Client: The target is transcription elongation factor 1 homolog from Basidiomycota.

Target sequence: MGKRKKSTRTPGAGRKKMPPLDTVFTCLFCHHERAVSCKIDDKARIGYLSCKICGQNFSADTDTLSQPIDVYSQWIDACEDVADNY

Starting minibinder: SEKELEERAERVFSIIRKYLGEEKARNLRKLYEEFLASPPEDDEAAFKFTALIAIYIEKIEGLSEEERESMINLSMLTNKFQEMRKIAAANQ

Predicted starting complex, target first:
């Protein structure tokens, strides 16, 4: 006689529907629309950015209030900081 | 290939010298040389080099489409070269 285990799961009732968040952007380097993806690893509190066309990569520390567009802004700021030193 | 990267870099240094002068061209060459000297696991050197290319693209008025494409192509090749270096190092 076989035994089986059945996990108990509570549905995520009460989650409100939200419009899709914009997580893709125009690349500063190659200027292709919707080429840059930003995502956040909430557990690690690190934001990631990559461009699927030119391969640009960037990462930065995030906090619990950070959104994908904030990672994009950090990327722009980091690029400008490089230019300020040169 | 490294040879292709160097050829494209020299073209871009020439473009920067033309529009922004010798000092700006030397600044970009410095970051290029720092990138080549960097260890494969160091993404910061590649980022600095390609970021300065992007900023100089935005700074130059009257940049031709051909010249702009040359600068973008160097940035793309740099990132591909860095990715390949990282993969090669991880496999050793």
């Amino acid at each position: 006689m076989g035994k089986r285990k059945k996990s108990t799961r509570t549905p995520g009732a009460g989650r409100k529907k939200m419009p899709p968040l914009d997580t893709v952007f125009t690349c500063l380097f190659c200027h292709h629309e919707r080429a840059v993806s930003c995502k956040i690893d909430d557990k690690a509190r690190i934001g990631y950015l990559s461009c699927k066309i030119c391969g640009q990569n960037f990462s930065a520390d995030t906090d619990t209030l950070s959104q994908p567009i904030d990672v994009y802004s950090q990327w722009i700021d980091a690029c400008e900081d490089v230019a300020d030193n040169y | 290939s490294e040879k292709e990267l160097e050829e494209r870099a020299e073209r871009v240094f020439s473009i920067i010298r033309k529009y922004l002068g010798e000092e700006k061209a030397r600044n970009l060459r410095k970051l290029y040389e720092e990138f080549l000297a960097s260890p494969p696991e160091d993404d910061e050197a590649a980022f600095k080099f390609t970021a300065l290319i992007a900023i100089y693209i935005e700074k130059i008025e009257g940049l031709s489409e051909e010249e702009r494409e040359s600068m973008i192509n160097l940035s793309m090749l740099t990132n591909k070269f860095q990715e390949m270096r990282k993969i090669a190092a991880a496999n050793q």

Consultant: All structures and binding effects here are computed predictions, untested by experiment.

Client: In the first round, is the binder's I57R/S75I variant expected to keep, gain or lose binding?

Consultant: Likely to gain binding. On helix 3, I57 has no steady target contact, whereas R57 hydrogen-bonds to target H31. On helix 4, S75 grazes target F29 and Q56, while the hydrophobic I75 rests against target F29 and C54. Either mutation could be responsible, and both enter the working design.

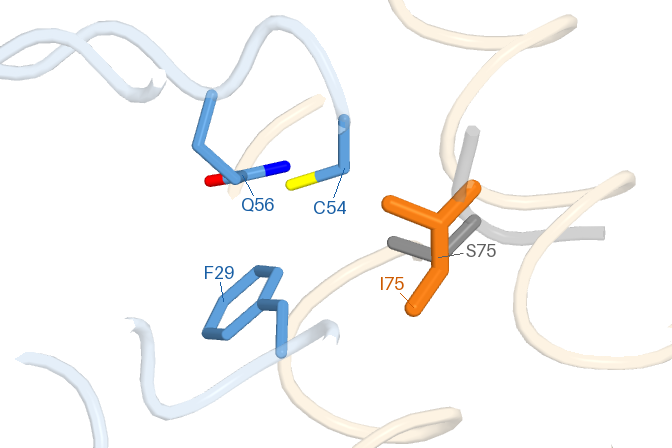
S75I beside target F29, C54 and Q56, with the old side chain gray, the new one orange and target residues blue. Only one of the repeated predictions is pictured each time, with dashes for its possible hydrogen bonds; only those that persist from model to model count as bonds in the text.

Client: Tell me what K24A does to affinity.

Consultant: Predicted affinity stays about the same. K24, on helix 2, only brushes target Y86, so alanine seems to give up little by losing that contact. K24 stays.

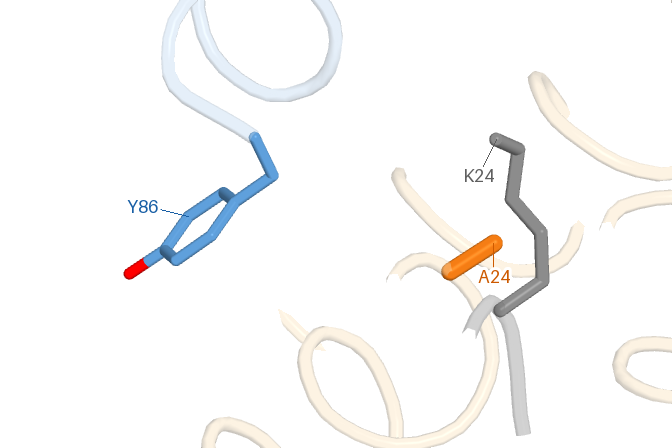
K24A with target Y86.

Client: Is binding impaired by K48E?

Consultant: No, it's predicted to be preserved. Both side chains lie against target V82 from helix 3, suggesting that charge matters little here. The working design retains K48.

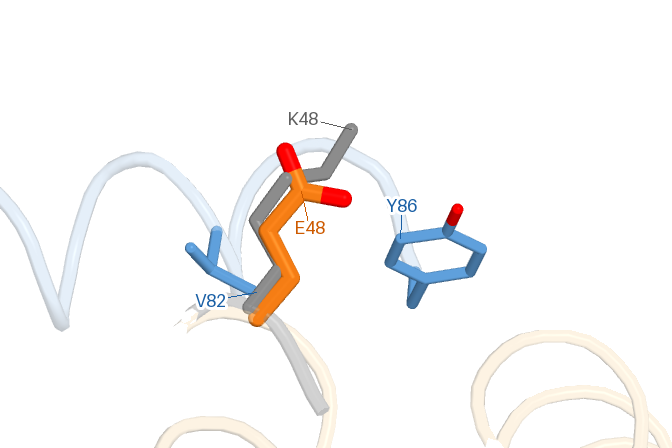
K48E with target V82 and Y86.

Client: Does T50M make a better or a worse binder?

Consultant: A better one, by prediction. On helix 3, T50 touches target F29 and hydrogen-bonds to target Q56. Methionine gives up the bond but nestles against both, while neighboring contacts shift. Its flexible, nonpolar chain may cover this patch better. M50 is carried forward.

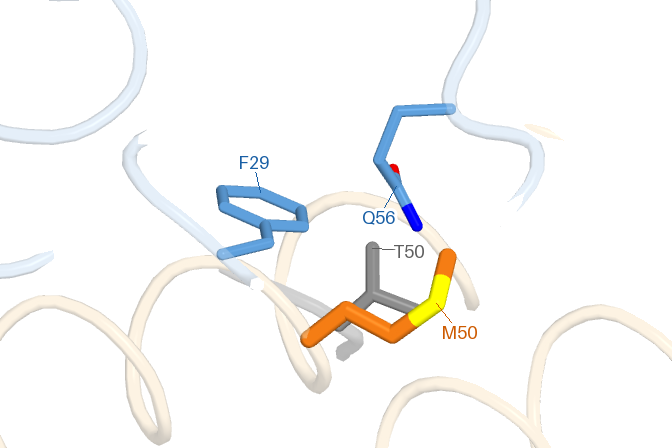
T50M with target F29 and Q56.

Client: Should I expect I75W to keep, gain or lose binding?

Consultant: Likely to lose a great deal. I75 now touches only target F29, and tryptophan adds target C54 and Q56. However, binder M50, E58 and I72 lose their respective contacts with target Q56, H31 and C30. The bulky ring apparently displaces its neighbors, so I75 stays.

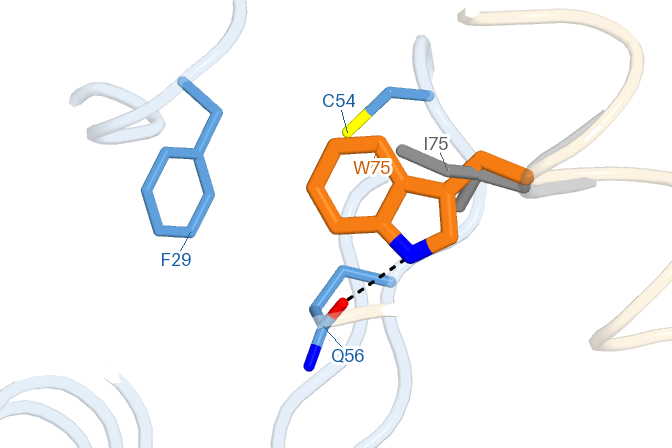
I75W with target F29, C54 and Q56, the old binder laid onto the new pose.

Client: What does L52I/R57T do to affinity?

Consultant: It lowers predicted affinity. Like leucine, I52 on helix 3 meets target A83 and Y86. R57 by now hydrogen-bonds to target H31 and the backbone of target L28 and F29, whereas the short threonine just grazes H31. That loss is the likelier cause, though this round cannot separate the mutations. Neither is kept.

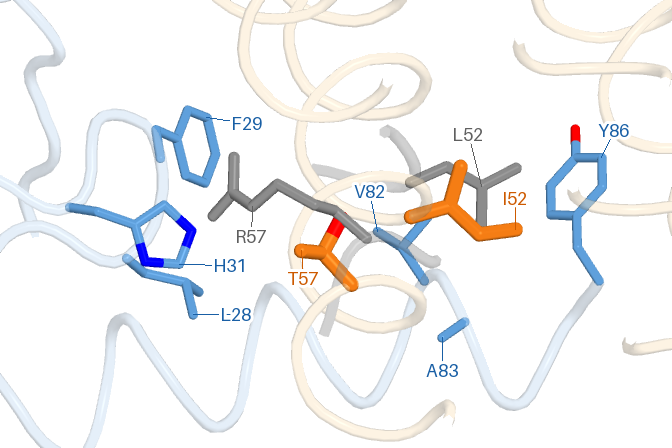
L52I/R57T with target L28, F29, H31, V82, A83 and Y86.

Client: Does A51I impair binding?

Consultant: Yes, modelled binding is impaired. A51, on helix 3, fits against C79 and V82 of the target's helix. Isoleucine also reaches target F29, but binder F47 loses target A78 and C79, and binder M50 loses target Q56. A small residue probably lets the helices sit closer. A51 stays.

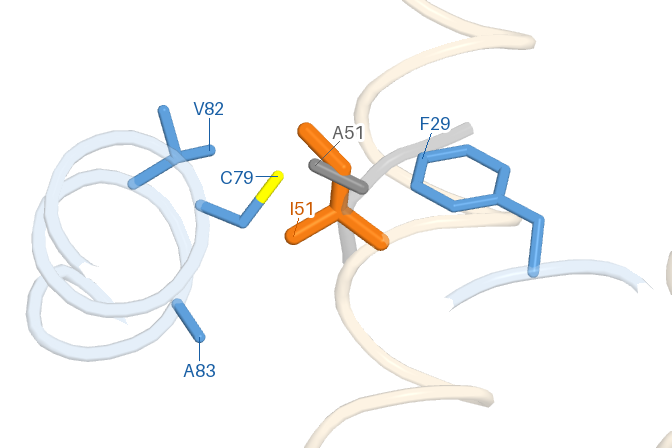
A51I with target F29, C79, V82 and A83.

Client: Is the binder better or worse with L31M/A54Y/I75V?

Consultant: Predicted to be worse. M31 on helix 2 still meets target Y86, and V75 still meets target F29. On helix 3, tyrosine extends A54's contact with target F29 to L28 and C79, but binder E58 loses target L28 and its hydrogen bond to target H31. Crowding by tyrosine is plausible, though no mutation is isolated. All are dropped.

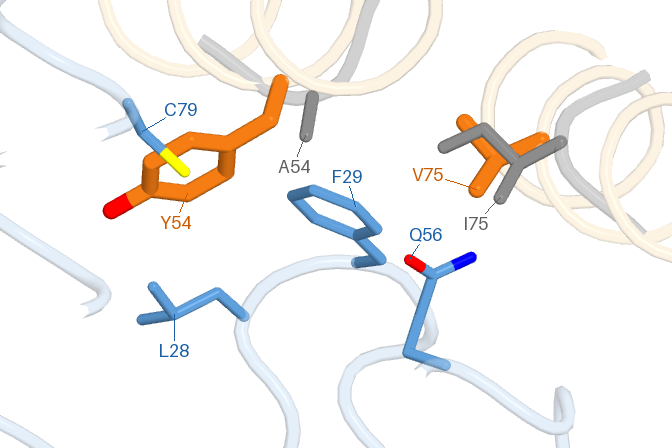
A54Y/I75V with target L28, F29, Q56 and C79.

Client: Is R57L expected to keep, gain or lose binding?

Consultant: Likely to lose binding. Leucine still leans on target H31 but cannot make arginine's hydrogen bonds to that loop, and binder E58 loses its bond to H31 too. Nonpolar contact alone seems insufficient, so R57 stays.

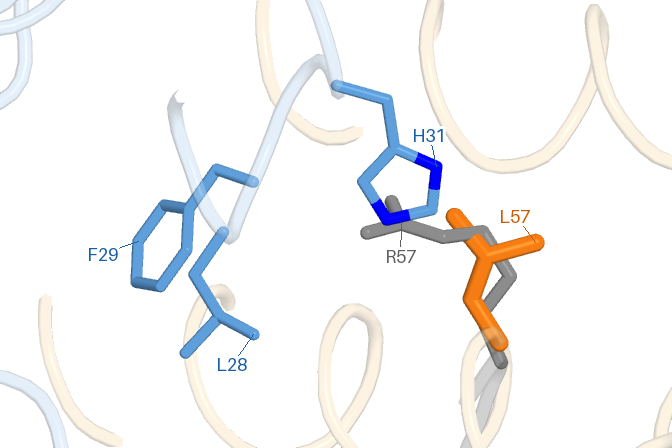
R57L with target L28, F29 and H31.

Client: Tell me how N27E affects affinity.

Consultant: It's expected to lower it. On helix 2, both asparagine and glutamate lie against target Y86, so the contacts don't explain the drop. N27 stays.

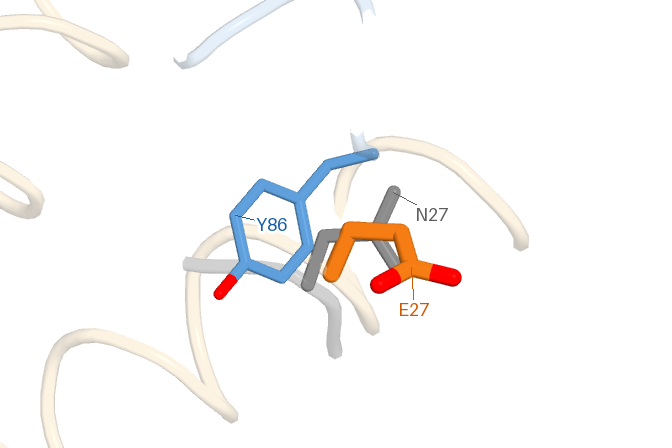
N27E with target Y86.

Client: Is binding impaired by I55L/R57V?

Consultant: Yes, severely, in the prediction. On helix 3, I55 meets target C79, E80 and A83, while leucine misses E80. V57 forfeits arginine's hydrogen bonds and scarcely reaches target H31. Loosening the hold on the target's helix and loop together may explain the size of the loss. Neither mutation is kept.

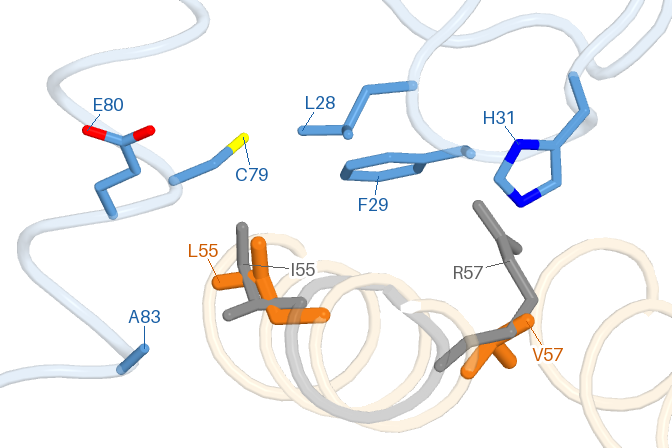
I55L/R57V with target L28, F29, H31, C79, E80 and A83.

Client: Does N27D make this a better or a worse binder?

Consultant: Neither; predicted binding stays comparable. Aspartate keeps the contact with target Y86. Since it shares glutamate's charge but asparagine's size, N27E may suffer from length more than charge. The working design keeps N27.

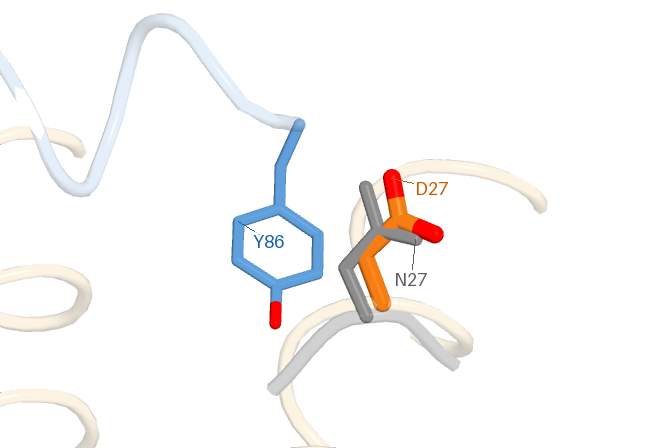
N27D with target Y86.

Client: Would K24V/I72F keep, gain or lose binding?

Consultant: Likely to lose it heavily. V24 gives up a faint contact with target Y86, as alanine does harmlessly, so suspicion falls on F72 in helix 4. It touches target C30 just as isoleucine does, but binder A51 loses target V82. The ring may fit poorly, although the contacts hardly explain so large a drop. Both are discarded.

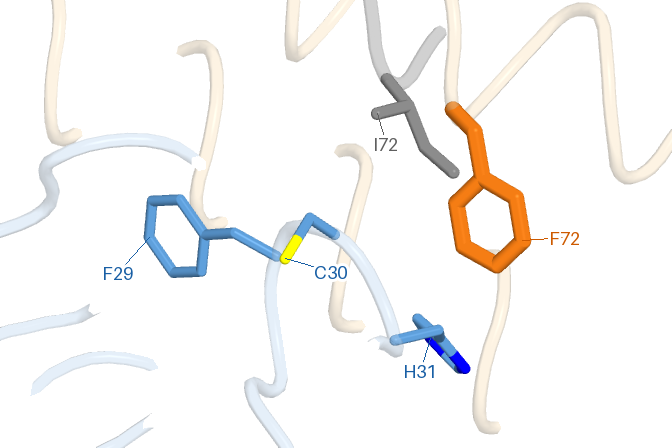
I72F with target F29, C30 and H31.

Client: What does N79Q do to affinity?

Consultant: It raises computed affinity. N79, on helix 4, only skims target C54, G55 and Q56. Glutamine settles against G55 in the target's strand, probably because its extra methylene reaches the backbone that glycine leaves exposed. Q79 joins the working design.

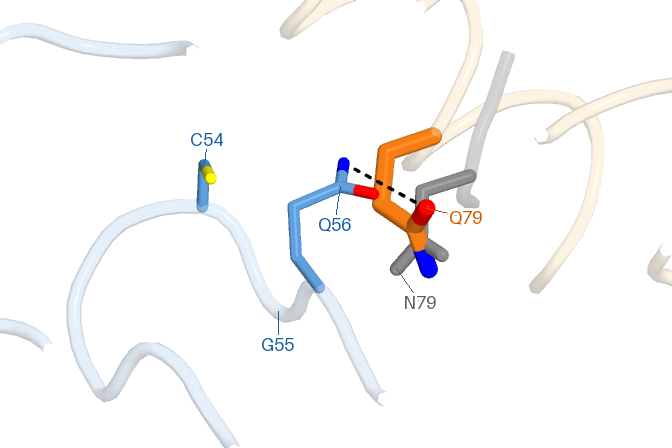
N79Q with target C54, G55 and Q56.

Client: Does L63I/L77A impair binding?

Consultant: No, it's expected to be preserved. Binder positions 63, in a loop, and 77, on helix 4, make no steady target contact before or after. Both leucines stay.

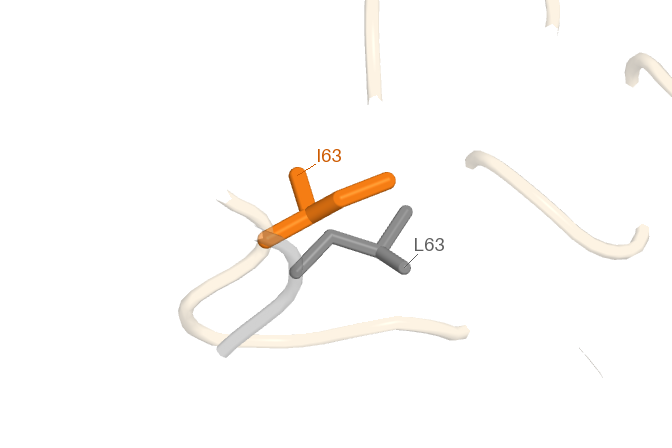
L63I, with no target residue close enough to draw.

Client: Does E4L/E67D/K80R give a better or a worse binder?

Consultant: A better binder, as modelled. Position 4 on helix 1 and positions 67 and 80 on helix 4 lack steady target contacts in either version. Binder R68 gains a hydrogen bond to target H31, so the benefit may be indirect, but no single mutation can be credited. All three are carried forward.

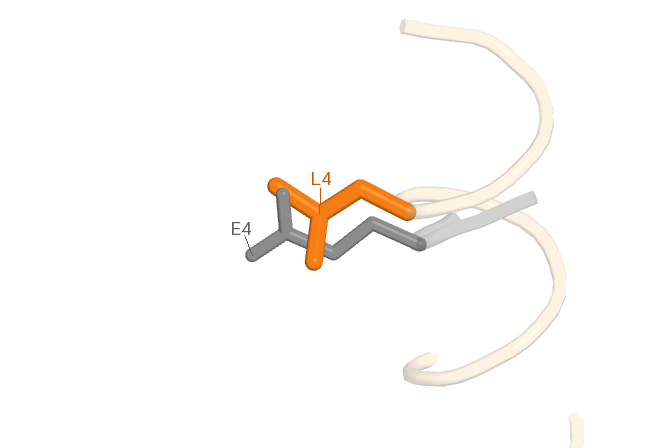
E4L, with no target residue close enough to draw.

Client: Is E83T expected to keep, gain or lose binding?

Consultant: Likely to keep it. E83, on helix 4, has only a glancing contact with target G55, which threonine loses at no evident cost. E83 stays.

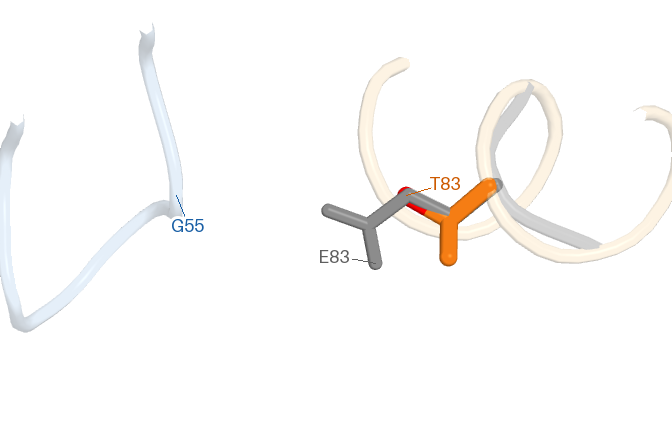
E83T with target G55.

Client: Which design is best overall?

Consultant: The one carrying E4L/T50M/I57R/E67D/S75I/N79Q/K80R. It is predicted to bind far better than the start, and its interface is modelled with confidence.

Final sequence: SEKLLEERAERVFSIIRKYLGEEKARNLRKLYEEFLASPPEDDEAAFKFMALIAIYREKIEGLSEEDRESMINLIMLTQRFQEMRKIAAANQ

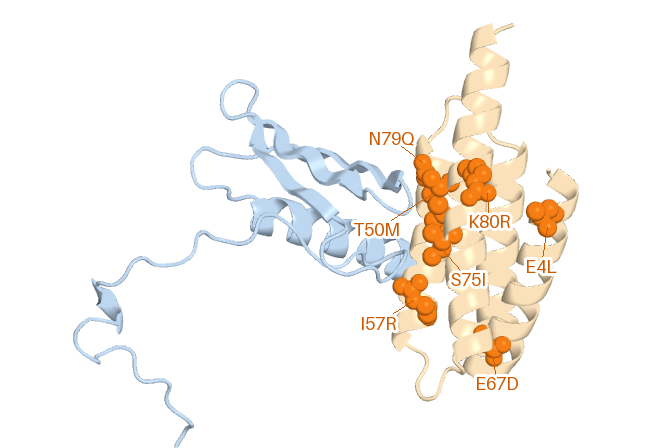
The final complex, with the target pale blue, the binder pale orange and side chains that differ from the start as orange spheres.

Client: What does this target want from a binder?

Consultant: The predictions favor a snug hydrophobic face. Binder F47, M50, A54 and I75 surround target F29, while binder A51, L52 and I55 line the target's helix from C79 to A83. Binder N27 and L31 cover target Y86, and binder I72 and M76 meet the target loops at C30 and C54.

They also favor polar side chains with reach: arginine at binder 57 for target H31 and the nearby backbone, binder E58 and R68 for the same histidine, and glutamine at binder 79 for target G55 and Q56.

On the binder, they disfavor replacing R57, enlarging A51 to isoleucine, tryptophan at 75 and glutamate at 27. Aromatic rings at 54 and 72 and leucine at 55 are suspect too, though seen only alongside other mutations. Added bulk appears useful only where it leaves the neighbors well seated.